# Fitting a helical minibinder to a DUF1934 family protein

A binder for this site on a DUF1934 family protein from Fundicoccus ignavus faced a mixed chemical problem. The target's strands and loops set aromatic and aliphatic side chains among histidines, amides and acids, so covering the nonpolar surface also meant accommodating its polar neighbours.

Target sequence: MERREISLHVKQWVQHESSDERELFEVKTKGELVELSTFSRITYTDNNDVKIELKWRPQRNGEANILEIKQPAHSMFFDLSQNTLTPYHTPQGVWQLEIVTKQMSWQSLVDGHQLYLAYEIKHEQEMLGKYDFQLIYK

Starting binder, 92 residues: MSKEEIAREILRLAREAARKKNSPSLLFAIFIYEFILKRLFERGKFNYDQLYQVIRYMEKLDPKDSSDEFFRRAYEILDRHGFDPLRRRRRR

The structures and binding effects described here, however plausible, were computed and not measured. Each step introduced several mutations into the parent sequence, the best binder so far, and was judged against it.

## Step 1

The binder received glutamate in place of Ser23, valine in place of Ala29 and leucine in place of Ile36. The first two had grazed the target, while Ile36, in the second helix, had packed against target Thr90, Gln92 and Trp95.

The set was predicted to weaken binding greatly and was dropped. No reliable complex emerged, so contacts could not identify the cause.

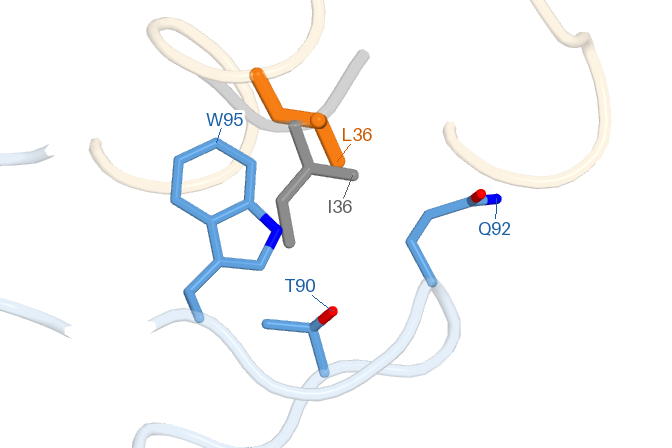
Leucine in place of Ile36 is shown near target Thr90, Gln92 and Trp95, with the old side chain gray, the new one orange and target residues blue. Throughout, dashed lines are the polar contacts of just the one model drawn; some don't hold up in repeat predictions, and the text doesn't count them.

## Step 2

Leucine in place of Ile36 returned, with asparagine in place of Arg19 and tryptophan in place of Phe28. Arg19 had formed a salt bridge with target Glu23, and Phe28 had nestled among target Met76, Tyr88, Leu97, Ile121 and Tyr131.

Binding was again predicted to weaken greatly, and the parent stayed. The binder's placement was uncertain; tryptophan may have been too bulky.

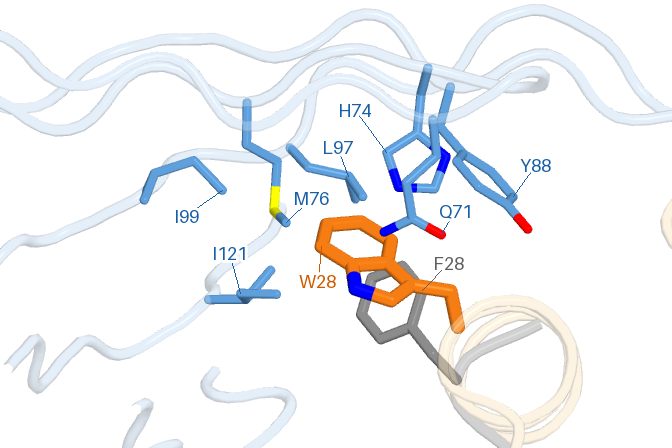
Tryptophan in place of Phe28 is shown with target residues including Met76, Tyr88, Leu97 and Ile121.

## Step 3

Glutamine in place of Lys21, which had brushed target Asn48, accompanied tyrosine in place of Phe28, the ring in that largely nonpolar hollow.

The pair was predicted to weaken binding and was discarded. Again no dependable arrangement appeared. Like tryptophan, tyrosine may have demanded too much room.

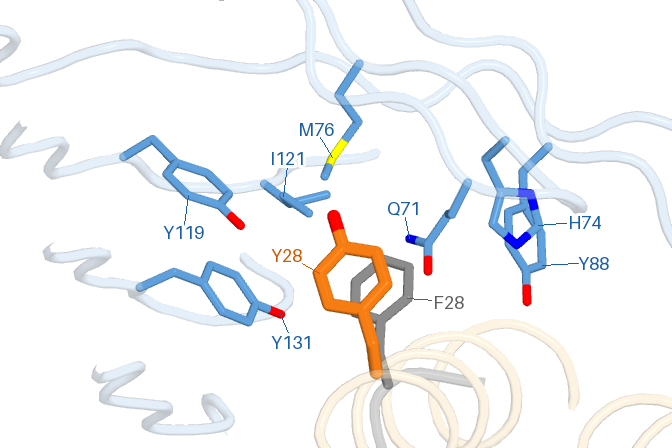
Tyrosine in place of Phe28 is shown with target residues including Met76, Tyr88, Tyr119 and Tyr131.

## Step 4

This variant carried glycine in place of Ala18, methionine in place of Arg19 and glutamine in place of Lys38. Ala18 had skimmed target Phe25, Arg19 had paired with target Glu23, and Lys38 had lacked a lasting partner.

It was predicted to weaken binding and was set aside. Met19 packed on target Glu23 and Phe25 but could not form the salt bridge, and glycine may have loosened the first helix.

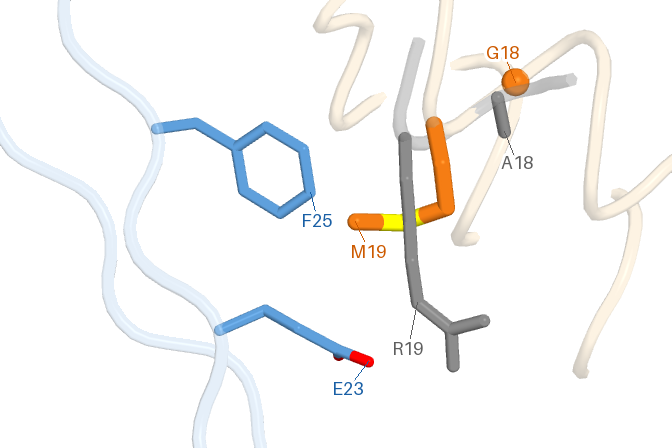
Methionine in place of Arg19 and glycine in place of Ala18 are shown with target Glu23 and Phe25.

## Step 5

Arginine in place of Lys21, beside target Asn48, came with lysine in place of Phe35, which had lain against target Trp95, His123, Glu126 and Leu128.

Together they were predicted to strengthen binding greatly, and the variant became the parent. Lys35 formed salt bridges with target Glu17 and Glu126 while still touching Leu128, and the Arg21 backbone hydrogen-bonded to target Asn48. A polar side chain probably suited the acidic surroundings of position 35, although neither mutation was tested alone.

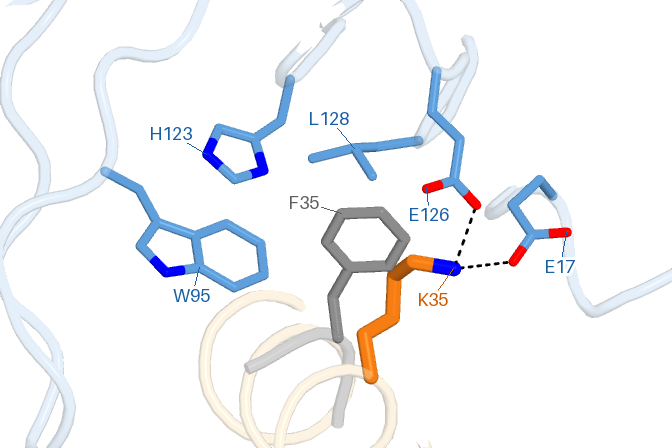
Lysine in place of Phe35 is shown with target Glu17, Trp95, His123, Glu126 and Leu128.

## Step 6

Next came arginine in place of Ser25, glutamine in place of Phe28 and histidine in place of Lys35. Ser25 had scarcely reached target Gln71, Phe28 had occupied the hollow, and Lys35 had paired with the target's glutamates.

The combination was predicted to strengthen binding and was carried forward. Arg25 packed on target Val50 and Gln71. Gln28 hydrogen-bonded to target Tyr119 and touched Ile121 and Tyr131, while His35 hydrogen-bonded to target His123 and packed on Glu126 and Leu128. Side chains combining packing with polar bonding plausibly suited this mixed surface.

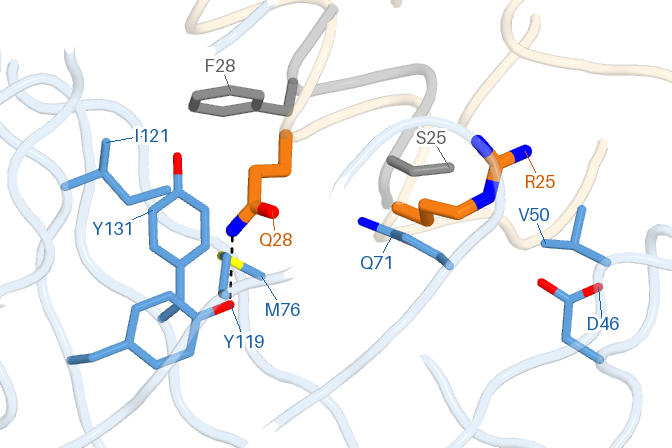
Glutamine in place of Phe28 and arginine in place of Ser25 are shown with target residues including Val50, Gln71, Tyr119 and Tyr131.

## Step 7

Leucine in place of Arg21 was paired with arginine in place of Glu34. Arg21 had bonded to target Asn48 through its backbone, and Glu34 had grazed target His16.

Binding was predicted to weaken, so neither was kept. Leu21 retained the backbone bond and Arg34 gained a hydrogen bond to target His16, leaving the decline without a clear local explanation.

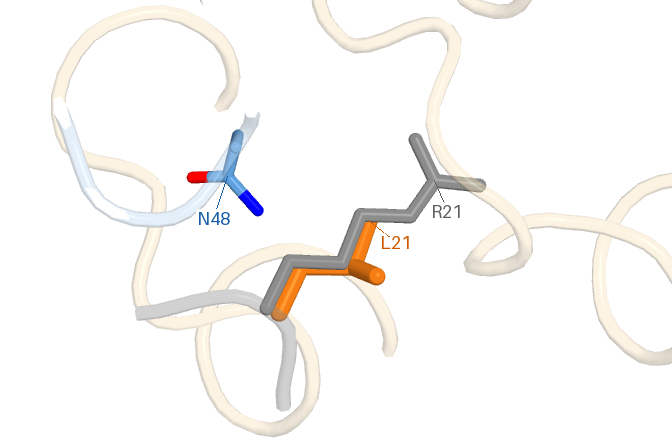
Leucine in place of Arg21 is shown beside target Asn48.

## Step 8

The same positions, beside target Asn48 and His16, took glutamine in place of Arg21 and aspartate in place of Glu34. Phenylalanine in place of Arg43 altered a residue salt-bridged to target Glu124.

These mutations were predicted to weaken binding and were dropped. Gln21 kept the backbone bond and Asp34 remained peripheral, but Phe43 found no partner. Removing positive charge near an acidic surface may have hurt.

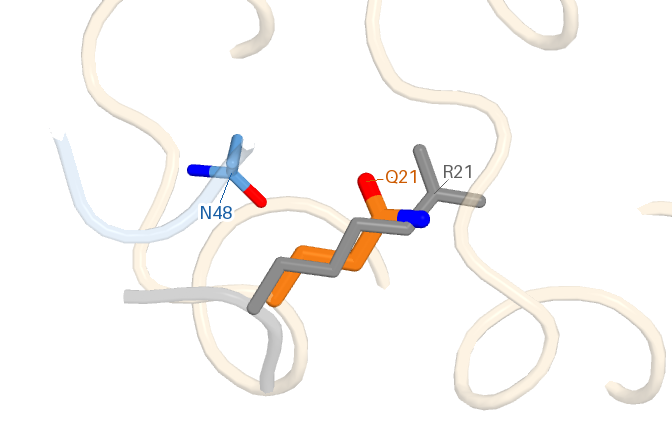
Glutamine in place of Arg21 is shown beside target Asn48.

## Step 9

The binder took alanine in place of Pro24, threonine in place of Phe31 and alanine in place of Asp62. Pro24 had packed on target Gln12 and Phe25, Phe31 on target Val14 and His16, and Asp62 had brushed target Asn48.

Binding was predicted to remain about the same, and the parent was retained. Ala24 preserved proline's contacts, Ala62 made no lasting ones, and Thr31 hydrogen-bonded to target His16, perhaps offsetting the lost ring.

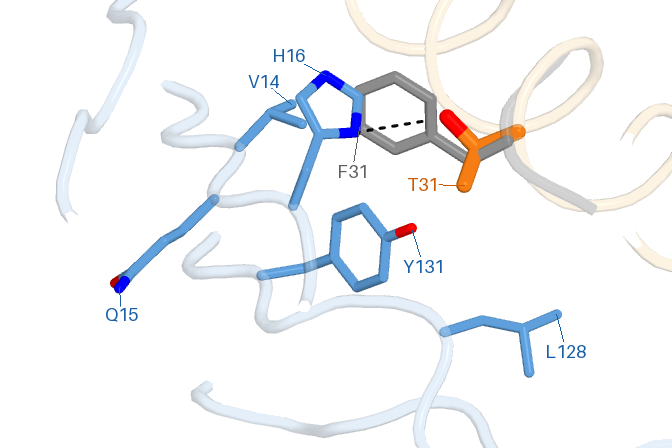
Threonine in place of Phe31 is shown with target residues including Val14, Gln15 and His16.

## Step 10

This step introduced lysine in place of Arg15, threonine in place of Ile30 and arginine in place of Glu42. Only Arg15 had reached the target, lightly, at His16.

The trio was predicted to strengthen binding and became the parent. None of the new side chains engaged the target appreciably. Elsewhere, binder Asn22 and Arg25 gained hydrogen bonds to target Asn48 and Gln71, respectively, while binder Gln28 lost its bond to Tyr119. The benefit was probably indirect, perhaps through added positive charge.

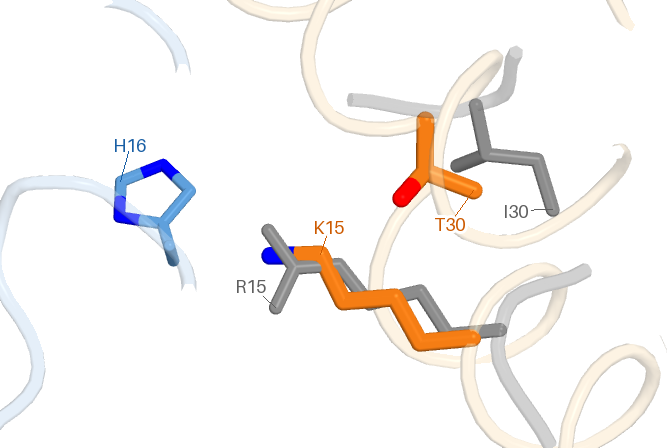
Lysine in place of Arg15 and threonine in place of Ile30 are shown with target His16.

## Step 11

Alanine in place of Pro24, beside target Gln12 and Phe25, joined alanine in place of Leu27 and glutamine in place of Tyr33. Leu27 had covered target Val14, Glu23 and Phe25; Tyr33 had packed on target Thr90 and Gln92, hydrogen-bonding to the latter.

The variant was predicted to weaken binding and was discarded. Ala24 kept its contacts, but Ala27 reached only target Phe25 and Gln33 kept only the hydrogen bond. Lost packing was the likely cost.

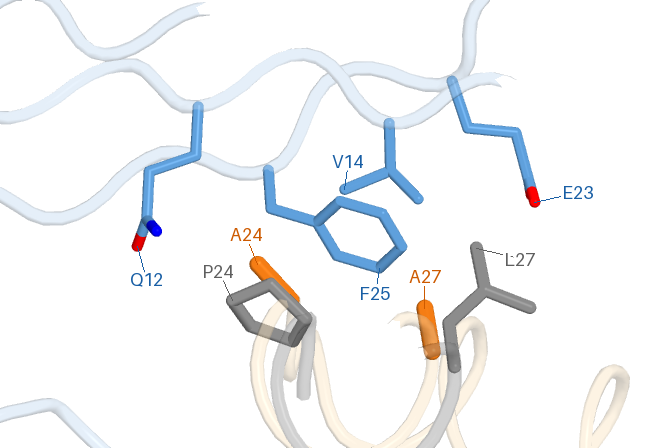
Alanines in place of Pro24 and Leu27 are shown with target Gln12, Val14, Glu23 and Phe25.

## Step 12

The mutations were phenylalanine in place of Asn22, methionine in place of Pro24 and tryptophan in place of Arg43. Asn22, in a loop, had hydrogen-bonded to the target's Glu26 backbone and Asn48. Pro24 had touched target Gln12 and Phe25, while Arg43 now lacked a steady partner.

A large weakening of binding was predicted, and the parent stood. Phe22 lost the hydrogen bonds, Met24 packed on target Val14, Phe25 and Tyr131, and Trp43 stayed unengaged. The new packing seemingly could not replace the loop's polar anchor.

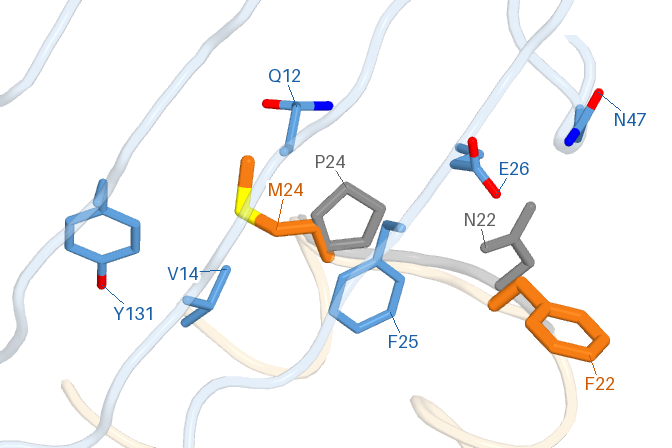
Methionine in place of Pro24 and phenylalanine in place of Asn22 are shown with target residues including Val14, Phe25 and Glu26.

## Step 13

Phenylalanine in place of the anchoring Asn22 was combined with glycine in place of Phe31 and asparagine in place of Gln50. Phe31 had covered target Val14, Gln15, His16 and Gly129; Gln50 had hydrogen-bonded to target Gln92.

This set was predicted to weaken binding and was dropped. Phe22 and Gly31 made only glancing contact, and the shorter Asn50 packed on target Pro91 instead of bonding to Gln92. Each loss could have contributed.

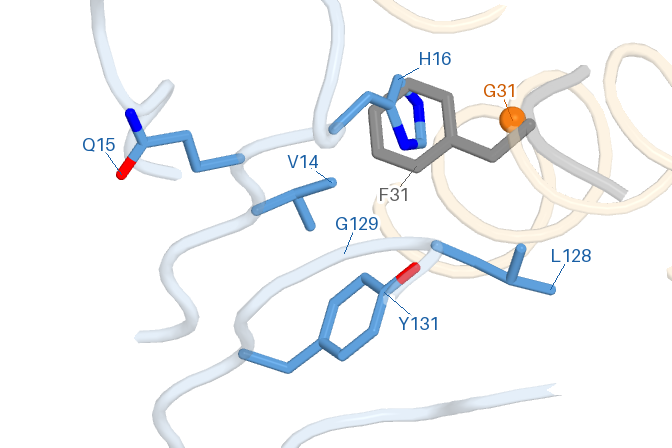
Glycine in place of Phe31 is shown with target residues including Val14, Gln15, His16 and Gly129.

## Step 14

The binder received methionine in place of Arg25, arginine in place of Ile36 and lysine in place of Arg39. Arg25 had engaged target Val50 and Gln71, Ile36 had rested on target Trp95, and Arg39 had formed salt bridges with target Glu124 and Glu126.

Binding was predicted to weaken greatly, leaving the parent unchanged. Lys39 kept the bridges, but Met25 lost the hydrogen bond and close packing. Arg36 lay against target Gln92 and Trp95, a spot that may have required isoleucine's particular shape.

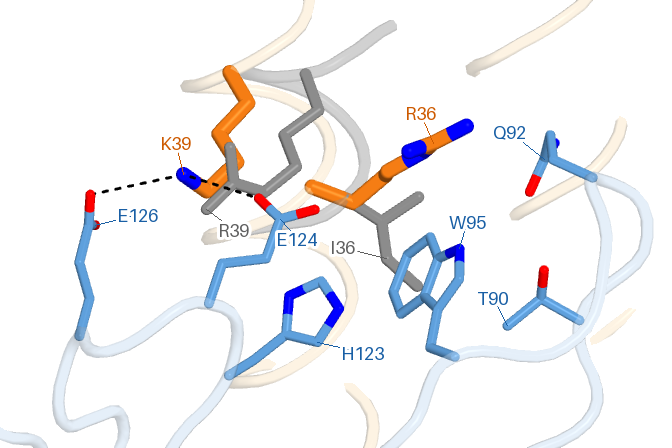
Lysine in place of Arg39 and arginine in place of Ile36 are shown with target residues including Trp95, Glu124 and Glu126.

## Step 15

Phenylalanine in place of Asn22 returned with glutamine in place of Phe31 and valine in place of Pro63. Asn22 had anchored its loop, Phe31 had covered the target strand around His16, and Pro63 had packed on target Asp49 and Val50.

The variant was predicted to weaken binding greatly and was discarded. Gln31 hydrogen-bonded to the target's Gln15 backbone, His16 and Tyr131, but Phe22 again lost the anchor and Val63 packed only on target Asp49. The loop losses may have outweighed the new bonds.

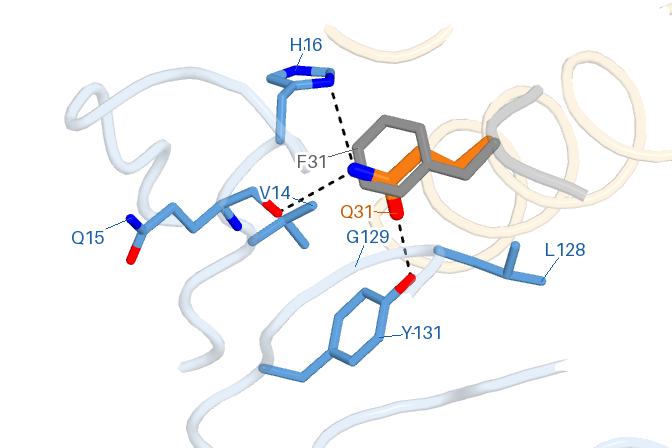
Glutamine in place of Phe31 is shown with target residues including Gln15, His16 and Tyr131.

## Step 16

Tyrosine in place of Phe31, glutamate in place of Ile36 and isoleucine in place of Pro63 altered residues that had packed near target His16, Trp95 and Asp49, respectively.

Together they were predicted to weaken binding greatly and were dropped. Tyr31 still packed on target Val14 and His16, Ile63 disengaged, and Glu36 met target Gln92 and Trp95. With leucine, arginine and glutamate all accompanying large losses at position 36, shape probably mattered beyond charge.

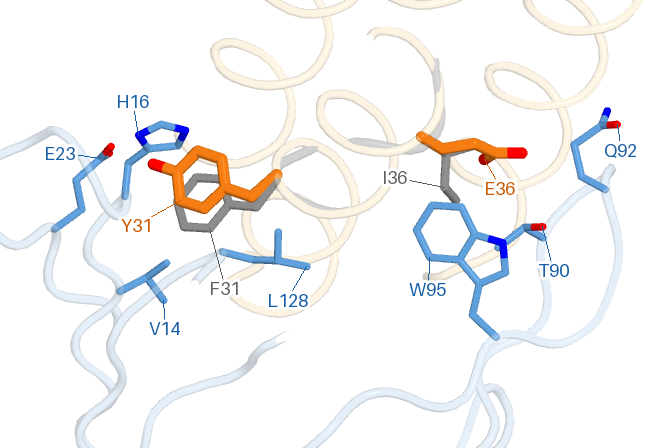
Tyrosine in place of Phe31 and glutamate in place of Ile36 are shown with target residues including Val14, His16, Gln92 and Trp95.

## Step 17

This variant had serine in place of Arg21, leucine in place of Gln28 and glutamine in place of Lys64. Arg21 and Lys64 had made backbone hydrogen bonds to target Asn48, Lys64 also touching Asp49, and Gln28 had packed on target Tyr131.

Binding was predicted to weaken, and the parent remained. Both backbone bonds disappeared, and Leu28 packed on target Tyr88 instead. A looser hold on the target's Asn48 loop was a plausible cause.

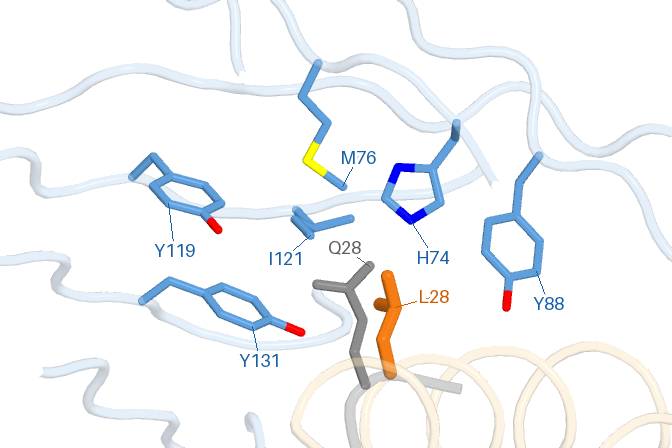
Leucine in place of Gln28 is shown with target residues including Tyr88, Tyr119 and Tyr131.

## Step 18

The binder took serine in place of Tyr33, glutamine in place of Arg39 and isoleucine in place of Val54. Tyr33 had engaged target Thr90 and Gln92, Arg39 had paired with target Glu124 and Glu126, and Val54 had grazed target Gln92.

The set was predicted to weaken binding and was not kept. None of the replacements held a steady contact. Binder Arg42 picked up a salt bridge to target Glu126, apparently too little to repay the lost ring and charge.

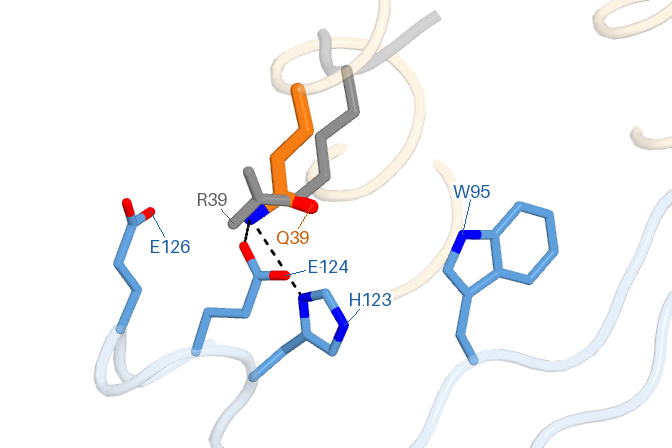
Glutamine in place of Arg39 is shown with target Trp95, His123, Glu124 and Glu126.

## The resulting binder

The best design came from step 10. It carried Lys15, Arg21, Arg25, Gln28, Thr30, His35 and Arg42, had a confidently modelled interface, and was predicted to bind far more strongly than the start.

Final sequence: MSKEEIAREILRLAKEAARKRNSPRLLQATFIYEHILKRLFRRGKFNYDQLYQVIRYMEKLDPKDSSDEFFRRAYEILDRHGFDPLRRRRRR

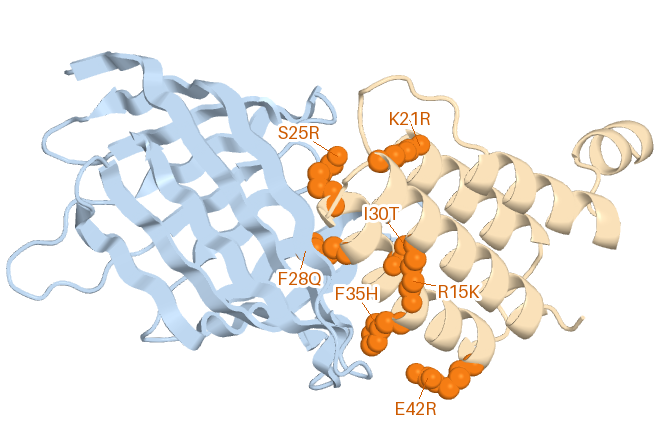
The final complex is shown with the target pale blue, the binder pale orange and side chains differing from the start as orange spheres.

## What the target wanted

Because mutations came in groups, preferences at single positions remained inferences. The predictions favored a second helix with nonpolar packing from Leu27 on target Val14 and Phe25, Ile32 on target Tyr88 and Leu97, and Ile36 on target Trp95. Binder Tyr33 added a ring beside target Thr90 and Gln92. Binder position 24 suited small proline or alanine, and position 31 suited phenylalanine while apparently tolerating threonine.

Around that packing, the predictions favored polar side chains: Arg25 against target Gln71, Gln28 against target Tyr131, and His35 beside target His123 and Glu126. Positive charge was favored at binder positions 19 and 39, facing target Glu23 and the Glu124–Glu126 pair, respectively. Binder Arg21, Asn22, Pro63 and Lys64 held the target's loop around Asn48.

The changes to avoid, by these predictions, were replacing binder Ile36 or Arg21, putting phenylalanine at position 22 or a larger ring at 28, trimming Leu27 or Tyr33, and removing the charges that faced the target's glutamates.